Substitutions in a minibinder against CutA

The surface this binder covers on CutA, a divalent-cation tolerance protein from the PVC group of bacteria, centres on loops bearing prolines, a tyrosine and exposed backbone. Strands with aromatic side chains lie to one side, and helices with charged and aliphatic side chains to the other. The 79-residue minibinder meets it with its second and third helices and the loop between them. All structures and binding effects described here come from computation rather than measurement.

Target sequence: MGVERSDAASAPASDEALVVLVTAPDLAVADRLAADLVQRRIAACVNLVEGVTSVYRWEGQVQRAAEVLMVVKTVRARLRELEAFLGAEHPYEVPECVALAPAHVAGPYLGWLRDATRP

Starting binder sequence: MTEVERAFEEFEREARRALRGRRRLSDREIRRLDRLFRRTRRALFKAGGGYNPRYREIDIRLYHLKYALRDLIEIFNNQ

This is the structural model for those sequences.
Amino acid sequence: MGVERSDAASAPASDEALVVLVTAPDLAVADRLAADLVQRRIAACVNLVEGVTSVYRWEGQVQRAAEVLMVVKTVRARLRELEAFLGAEHPYEVPECVALAPAHVAGPYLGWLRDATRP
Amino acid sequence: MTEVERAFEEFEREARRALRGRRRLSDREIRRLDRLFRRTRRALFKAGGGYNPRYREIDIRLYHLKYALRDLIEIFNNQ
């Protein structure tokens, strides 16, 4: 009994812009991850935002850590590679990696973003 | 000392020796540093990684040394 698969199923466009939130433990780490992502064309651009305090629970206690927020601009087609990169290169075993789909991206910027993330 | 501390100490010692040498590293030296880095990273993951405040500084320093070693190799091995 064969199983038919259809490629006609609706799916998000592979060149759809994504904004991915990632945190890093300090600026030096964030800068190296960002540079590597841009150099490999996995990201078009990464904003690094200092002054972030992460508040979380560890072994029953609330912890506070200064971190750097990385705002990664990329496309859906590169998301799998971004996740693989973070798994291999990020200091944390389970790094923060939250992908957001923008409601709108200005046309010229979207064109640049797509061009910058082509292999 | 804990597994993390023992592993990091060995890696840090070897990494700093390599960095002080300021010369091309042999393939054997590079493979040993990579093994020590990966051993330390695995120990960190088992201990909670960057979320464990006991090891946050070691976790950060591990990656700072990794980046310094990459720079050394770029300068002296990729002439």
């Amino acid at each position: 009994m064969g199983v038919e698969r259809s490629d006609a199923a609706s799916a998000p466009a592979s060149d759809e812009a994504l904004v991915v939130l990632v945190t890093a433990p300090d600026l030096a780490v964030a800068d190296r991850l960002a540079a590597d992502l841009v150099q490999r064309r996995i990201a078009a651009c990464v904003n690094l935002v200092e002054g972030v305090t992460s508040v979380y629970r560890w072994e029953g206690q609330v912890q506070r850590a200064a971190e750097v927020l990385m705002v990664v601009k990329t496309v859906r087609a590169r998301l799998r590679e971004l996740e693989a990169f973070l798994g291999a290169e990020h200091p944390y075993e389970v790094p923060e990696c939250v992908a957001l789909a923008p409601a709108h991206v200005a046309g010229p910027y979207l064109g640049w973003l797509r061009d910058a993330t082509r292999p | 000392m804990t597994e993390v501390e023992r592993a990091f100490e060995e890696f840090e010692r070897e990494a700093r020796r390599a960095l002080r040498g300021r010369r091309r590293l042999s393939d054997r030296e590079i493979r040993r540093l990579d093994r020590l880095f990966r051993r330390t990273r695995r120990a960190l993951f088992k201990a909670g990684g960057g979320y464990n405040p006991r090891y946050r500084e070691i976790d950060i320093r591990l990656y700072h040394l990794k980046y310094a070693l990459r720079d050394l190799i770029e300068i002296f091995n990729n002439q």

Each mutant is made from the best design so far and compared with it.

The first mutant carries p.Asp71Ser, which is predicted to make the binder stick far less tightly. Binder Asp71, in the third helix, forms a salt bridge with target Arg32, whereas the short, neutral serine only grazes it. The lost charge pairing probably explains the drop, and Asp71 stays.

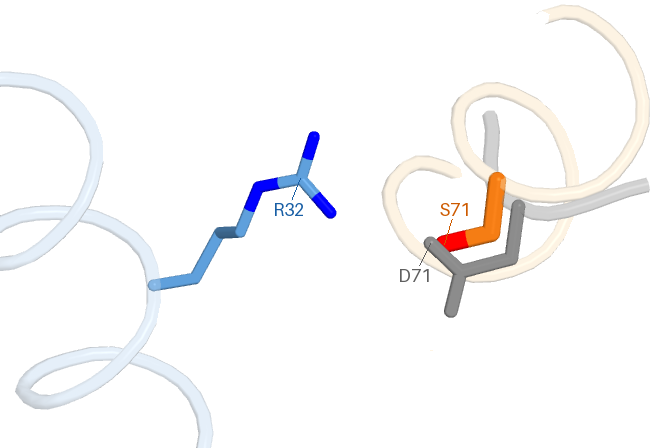
Binder p.Asp71Ser, with the old side chain in gray, the new one in orange and target Arg32 in blue. Dashes in these pictures mark polar contacts in a single prediction; the text follows the consensus of the predictions, so the two can differ.

In the mutant combining p.Phe45Trp and p.Lys66Leu, the modelled hold on the target is stronger. Binder Phe45, in the second helix, rests against target Tyr92 and Glu93. Tryptophan keeps that packing, and its ring NH adds a hydrogen bond to the backbone of target Pro91. In the third helix, Leu66 gives up the lysine's salt bridge to target Glu89 and finds no lasting contact, while binder Arg70 takes over Glu89 and no longer crowds the like-charged target Arg32. Either substitution could be responsible, and both are carried forward.

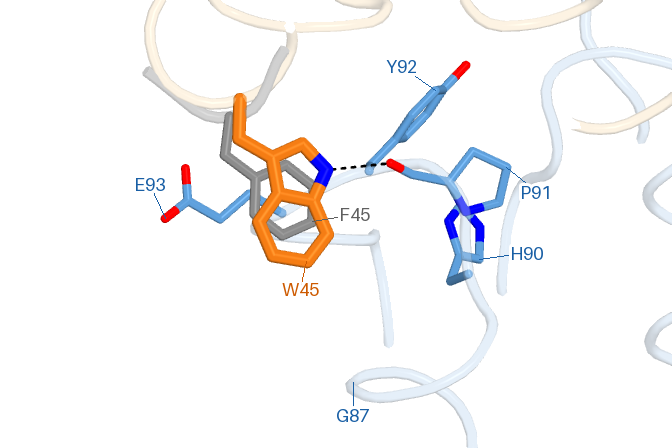
Binder p.Phe45Trp beside target Pro91, Tyr92 and Glu93.

With p.Trp45Arg and p.Tyr67Phe installed, the binder is expected to be far inferior. Arg45 touches target Glu93 but loses Tyr92 and the bond to Pro91. Phe67, in the third helix, lies against target Val29 and Arg32 as the tyrosine does. The visible damage is at binder position 45, but this pair cannot separate the effects. Neither is kept.

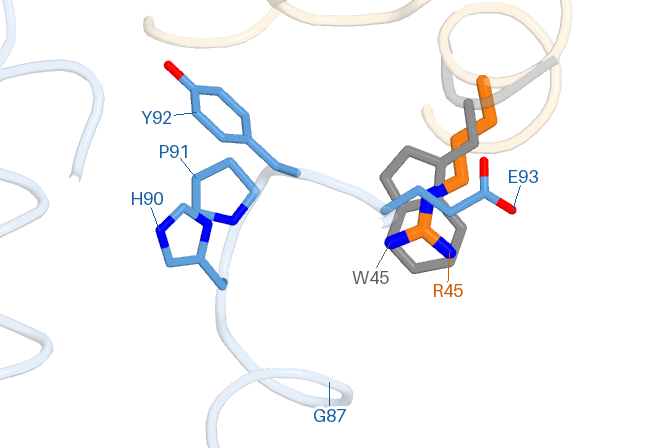
Binder p.Trp45Arg beside target Pro91, Tyr92 and Glu93.

I read p.Pro53Gln as a predicted gain for binding. In the binder's loop, proline leans on target Trp58 and Gln63, while glutamine instead hydrogen-bonds to the backbone of target Arg64. Binder Gly49 also gains a backbone-to-backbone bond with target Glu93, so removing the rigid proline may let the loop settle more comfortably. Gln53 joins the best design so far.

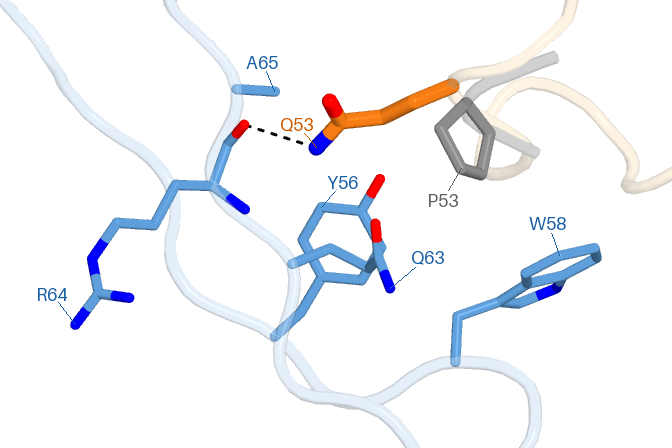
Binder p.Pro53Gln near target Trp58, Gln63 and Arg64.

Put simply, p.Gly50Tyr makes the modelled binder stick much less tightly. The loop glycine only brushes target Tyr92, whereas tyrosine contacts target Pro25, Ala65, Glu67 and Tyr92 and bonds to the backbone of Ala66. However, the binder shifts, and its Gly49 and Tyr51 lose their bonds to the backbone of target Glu93 and Val94. Making room for the ring seems to cost more than it returns, so Gly50 stays.

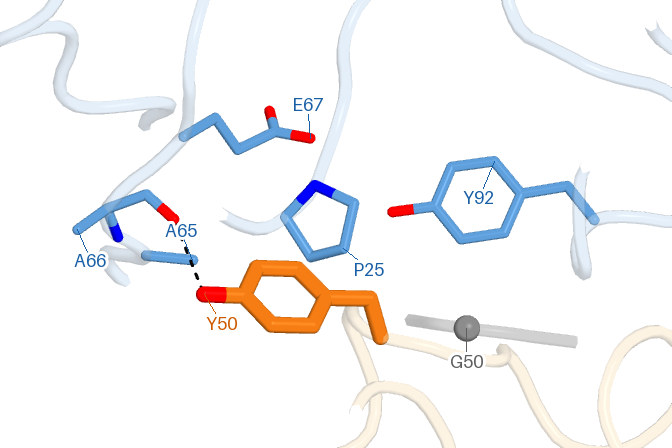
Binder p.Gly50Tyr among target Pro25, Ala65, Ala66, Glu67 and Tyr92.

In the p.Arg56Ile mutant, the predicted hold is far weaker. Binder Arg56 reaches from the third helix to the backbone of target Pro25 and Ala66, making hydrogen bonds that an isoleucine side chain cannot. The mutant cannot be placed reliably, so that explanation rests on the old contacts. Arg56 remains.

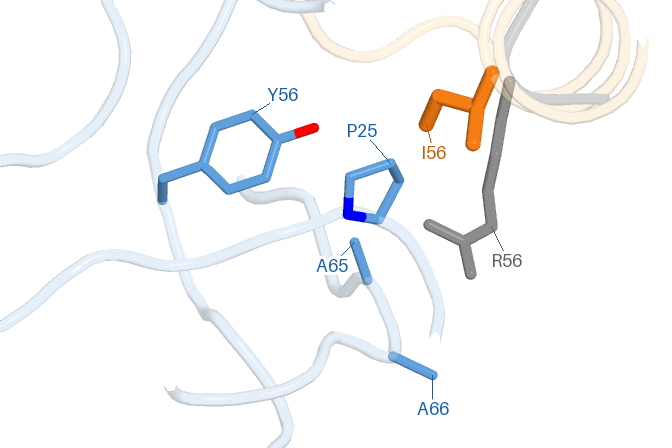
Binder p.Arg56Ile, overlaid on the earlier design's pose, near target Pro25 and Ala66.

With p.Asn52Ser in place, the binder is expected to be much poorer. Asn52, in its loop, sits against target Trp58, and serine may be too short to do so. The mutant's position is too uncertain to confirm this, and Asn52 is retained.

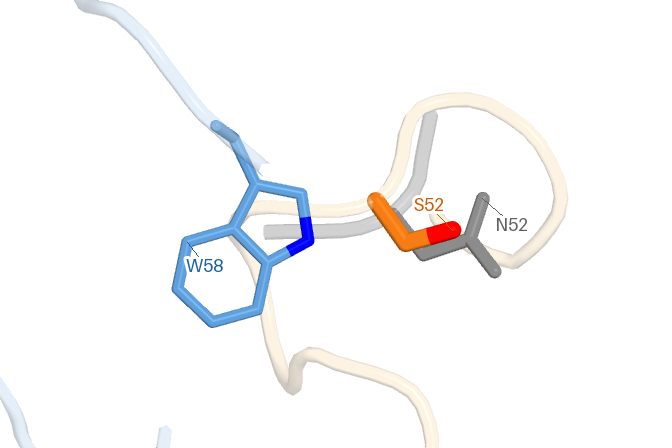
Binder p.Asn52Ser beside target Trp58.

As I see it, p.His64Tyr is a large computed loss. His64, in the binder's third helix, hydrogen-bonds to target Asp26 and touches Ala28. The longer tyrosine probably cannot reproduce that geometry, though there is no dependable model of its contacts. His64 stays.

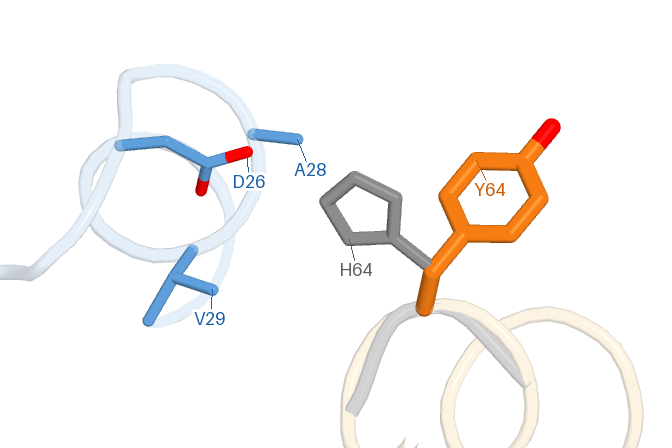
Binder p.His64Tyr, overlaid on the earlier design's pose, near target Asp26, Ala28 and Val29.

Together, p.Gly50Tyr and p.Tyr63Phe are predicted to make the binder stick far less tightly. Binder Tyr63, in the third helix, rests on target Pro91, and phenylalanine removes only its hydroxyl. No trustworthy arrangement emerges for the pair. Since tyrosine at binder position 50 is already very damaging alone, we learn little about Phe63, and both are dropped.

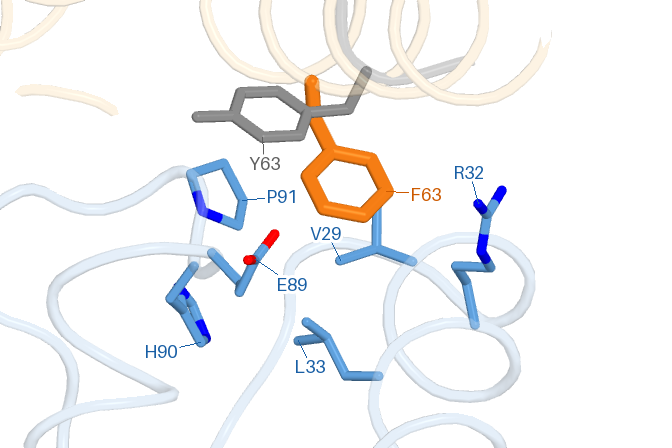
Binder p.Tyr63Phe near target Glu89, His90 and Pro91.

In the p.Arg70His mutant, the computed hold is much weaker. Arg70, in the binder's third helix, now supplies the salt bridge to target Glu89. Histidine is shorter and mostly uncharged, so it plausibly loses that pairing, although the mutant's placement is unresolved. Arg70 is kept.

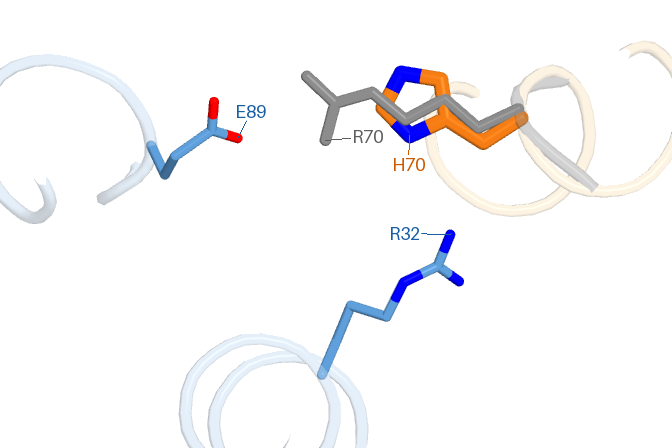
Binder p.Arg70His, overlaid on the earlier design's pose, with target Arg32 and Glu89.

With p.Asp59Met installed, the binder is expected to be superior. Asp59, in its third helix, scarcely reaches target Pro91 and Tyr92, while methionine nestles against both and against Pro25. A flexible, nonpolar side chain likely suits these rings better than a carboxylate that prefers water. Binder Tyr51 also trades its packing against target Tyr56 and Trp58 for Tyr92. Met59 is carried forward.

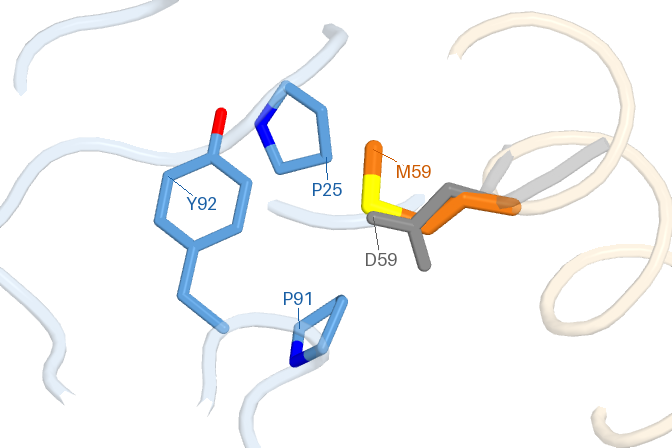
Binder p.Asp59Met among target Pro25, Pro91 and Tyr92.

I take p.Tyr67Asp to be a large predicted loss. Aspartate gains a salt bridge with target Arg32 but gives up the tyrosine's contact with target Val29. An exposed charge pair apparently cannot replace a broad ring covering both residues, so Tyr67 stays.

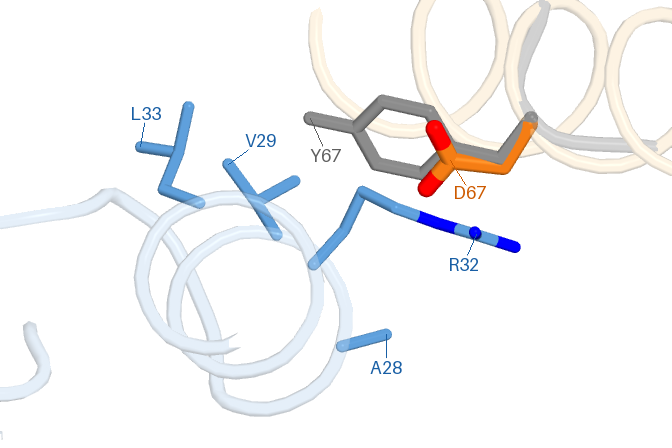
Binder p.Tyr67Asp beside target Val29 and Arg32.

On its own, p.Trp45Arg makes the modelled binder stick less tightly. Arginine again keeps target Glu93 while losing Tyr92 and the bond to Pro91, which suggests that the ring matters. The earlier pairing with p.Tyr67Phe suffers more, hinting at a cost for Phe67, but the two mutants have different parents. Trp45 remains.

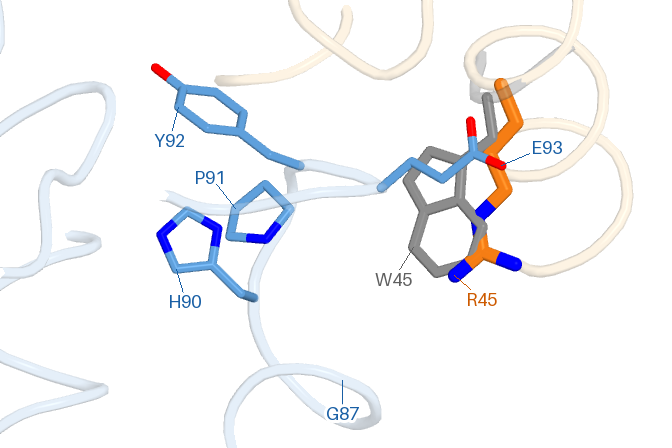
Binder p.Trp45Arg with target Pro91, Tyr92 and Glu93.

In the mutant with p.Tyr51Lys and p.Ile60Arg, the predicted hold is far weaker. In the binder's loop, Lys51 still touches target Tyr92 but lacks the tyrosine residue's hydrogen bonds to target Tyr56 and the Val94 backbone. In the third helix, Ile60 contacts target Pro25 and Asp26, whereas arginine forms a salt bridge with Asp26 and leaves Pro25. Either change could do the harm, and neither is kept.

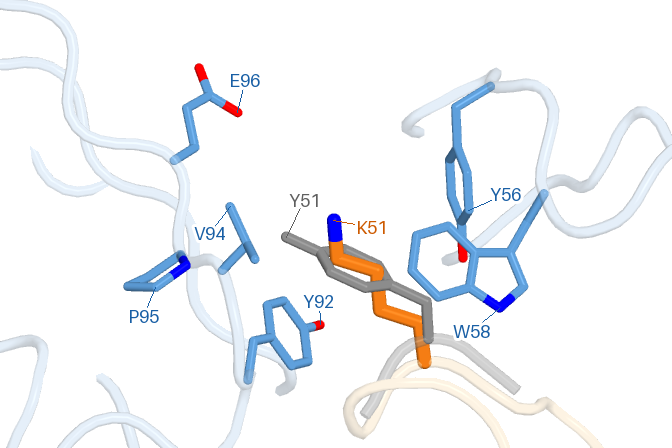
Binder p.Tyr51Lys near target Tyr56, Trp58, Tyr92 and Val94.

With p.Tyr63Trp in place, the binder is expected to be far inferior. The larger ring keeps target Pro91, adds Val29, Arg32 and Leu33, and bonds to the backbone of Glu89. Yet the binder moves, and its Trp45 loses its grip on target Pro91 and Tyr92. The local gain appears to disrupt the neighbouring helix's contacts, so Tyr63 stays.

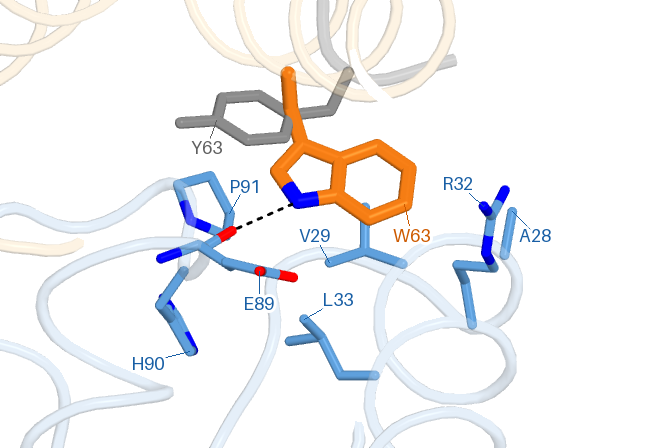
Binder p.Tyr63Trp among target Val29, Arg32, Leu33, Glu89 and Pro91.

To my eye, p.Tyr67Ile is a large computed loss. Isoleucine touches target Arg32 but, like aspartate, misses Val29. The binder also repositions, again pulling its Trp45 away from target Pro91 and Tyr92. Hydrophobicity without the ring's reach seems insufficient, and Tyr67 is retained.

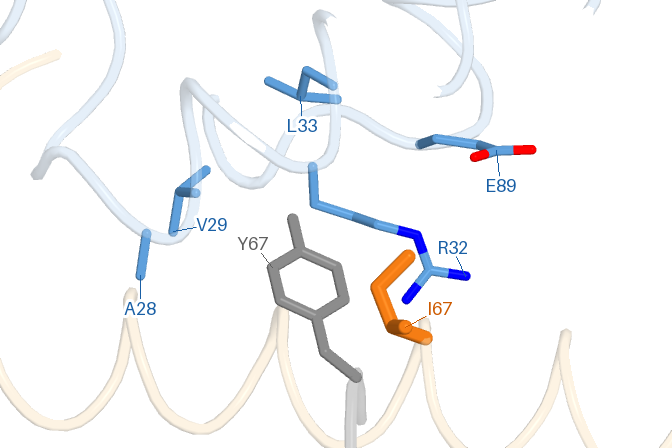
Binder p.Tyr67Ile beside target Val29 and Arg32.

Put simply, p.Trp45His is predicted to leave the binder sticking about as before. Histidine also has a ring NH, and it preserves the bond to target Pro91 and the contact with Glu93, though not Tyr92. Binder Arg41 switches from the backbone of target Ala88 to that of Gly87 and His90, which may compensate. With no clear gain, Trp45 stays.

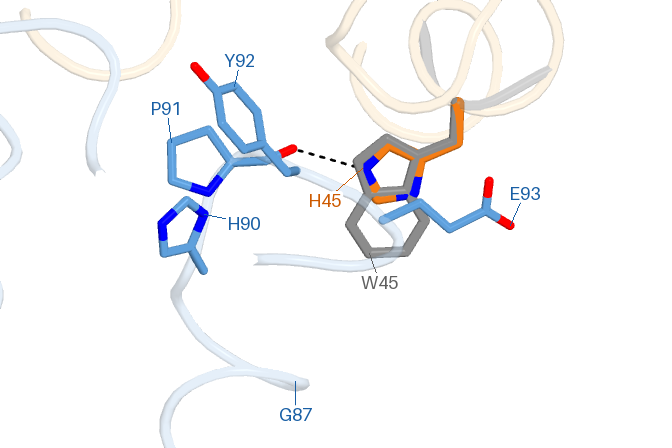
Binder p.Trp45His near target Gly87, His90, Pro91, Tyr92 and Glu93.

The best design overall carries p.Phe45Trp, p.Pro53Gln, p.Asp59Met and p.Lys66Leu. It is predicted to bind far better than the starting design, and its interface is modelled with confidence.

Final binder sequence: MTEVERAFEEFEREARRALRGRRRLSDREIRRLDRLFRRTRRALWKAGGGYNQRYREIMIRLYHLLYALRDLIEIFNNQ

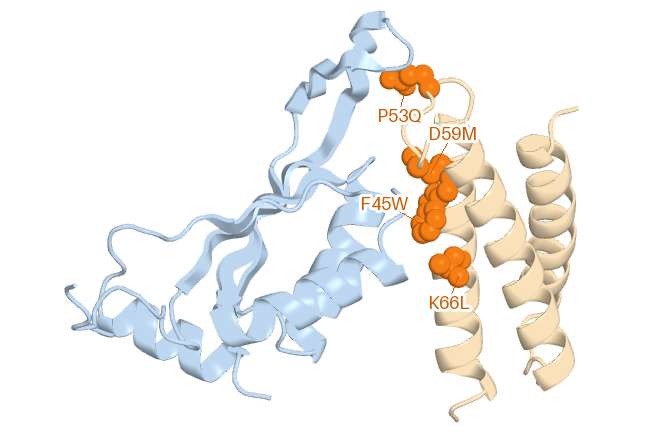
The whole final complex, with the target in pale blue, the binder in pale orange and the side chains that differ from the start as orange spheres.

The predictions favor a binder that covers the target's Pro25, Pro91 and Tyr92 with nonpolar surface, here from binder Met59, Ile60 and Tyr63, while hydrogen-bonding to the exposed backbone nearby. At binder position 45 they favor a ring that can donate a hydrogen bond, either tryptophan or histidine. Long polar side chains suit positions 53 and 56, where glutamine and arginine reach the target's backbone. The binder's loop appears to do best with tiny Gly50, with Asn52 against target Trp58 and, less certainly, with Tyr51.

Along the third helix, the predictions favor binder His64 against target Asp26, Tyr67 across target Val29 and Arg32, and the complementary charges of Arg70 and Asp71 facing target Glu89 and Arg32. They disfavor shortening these charged side chains, replacing interface rings with charged or branched residues, and adding bulk at binder positions 50 or 63, where new contacts come at the price of displacing established ones.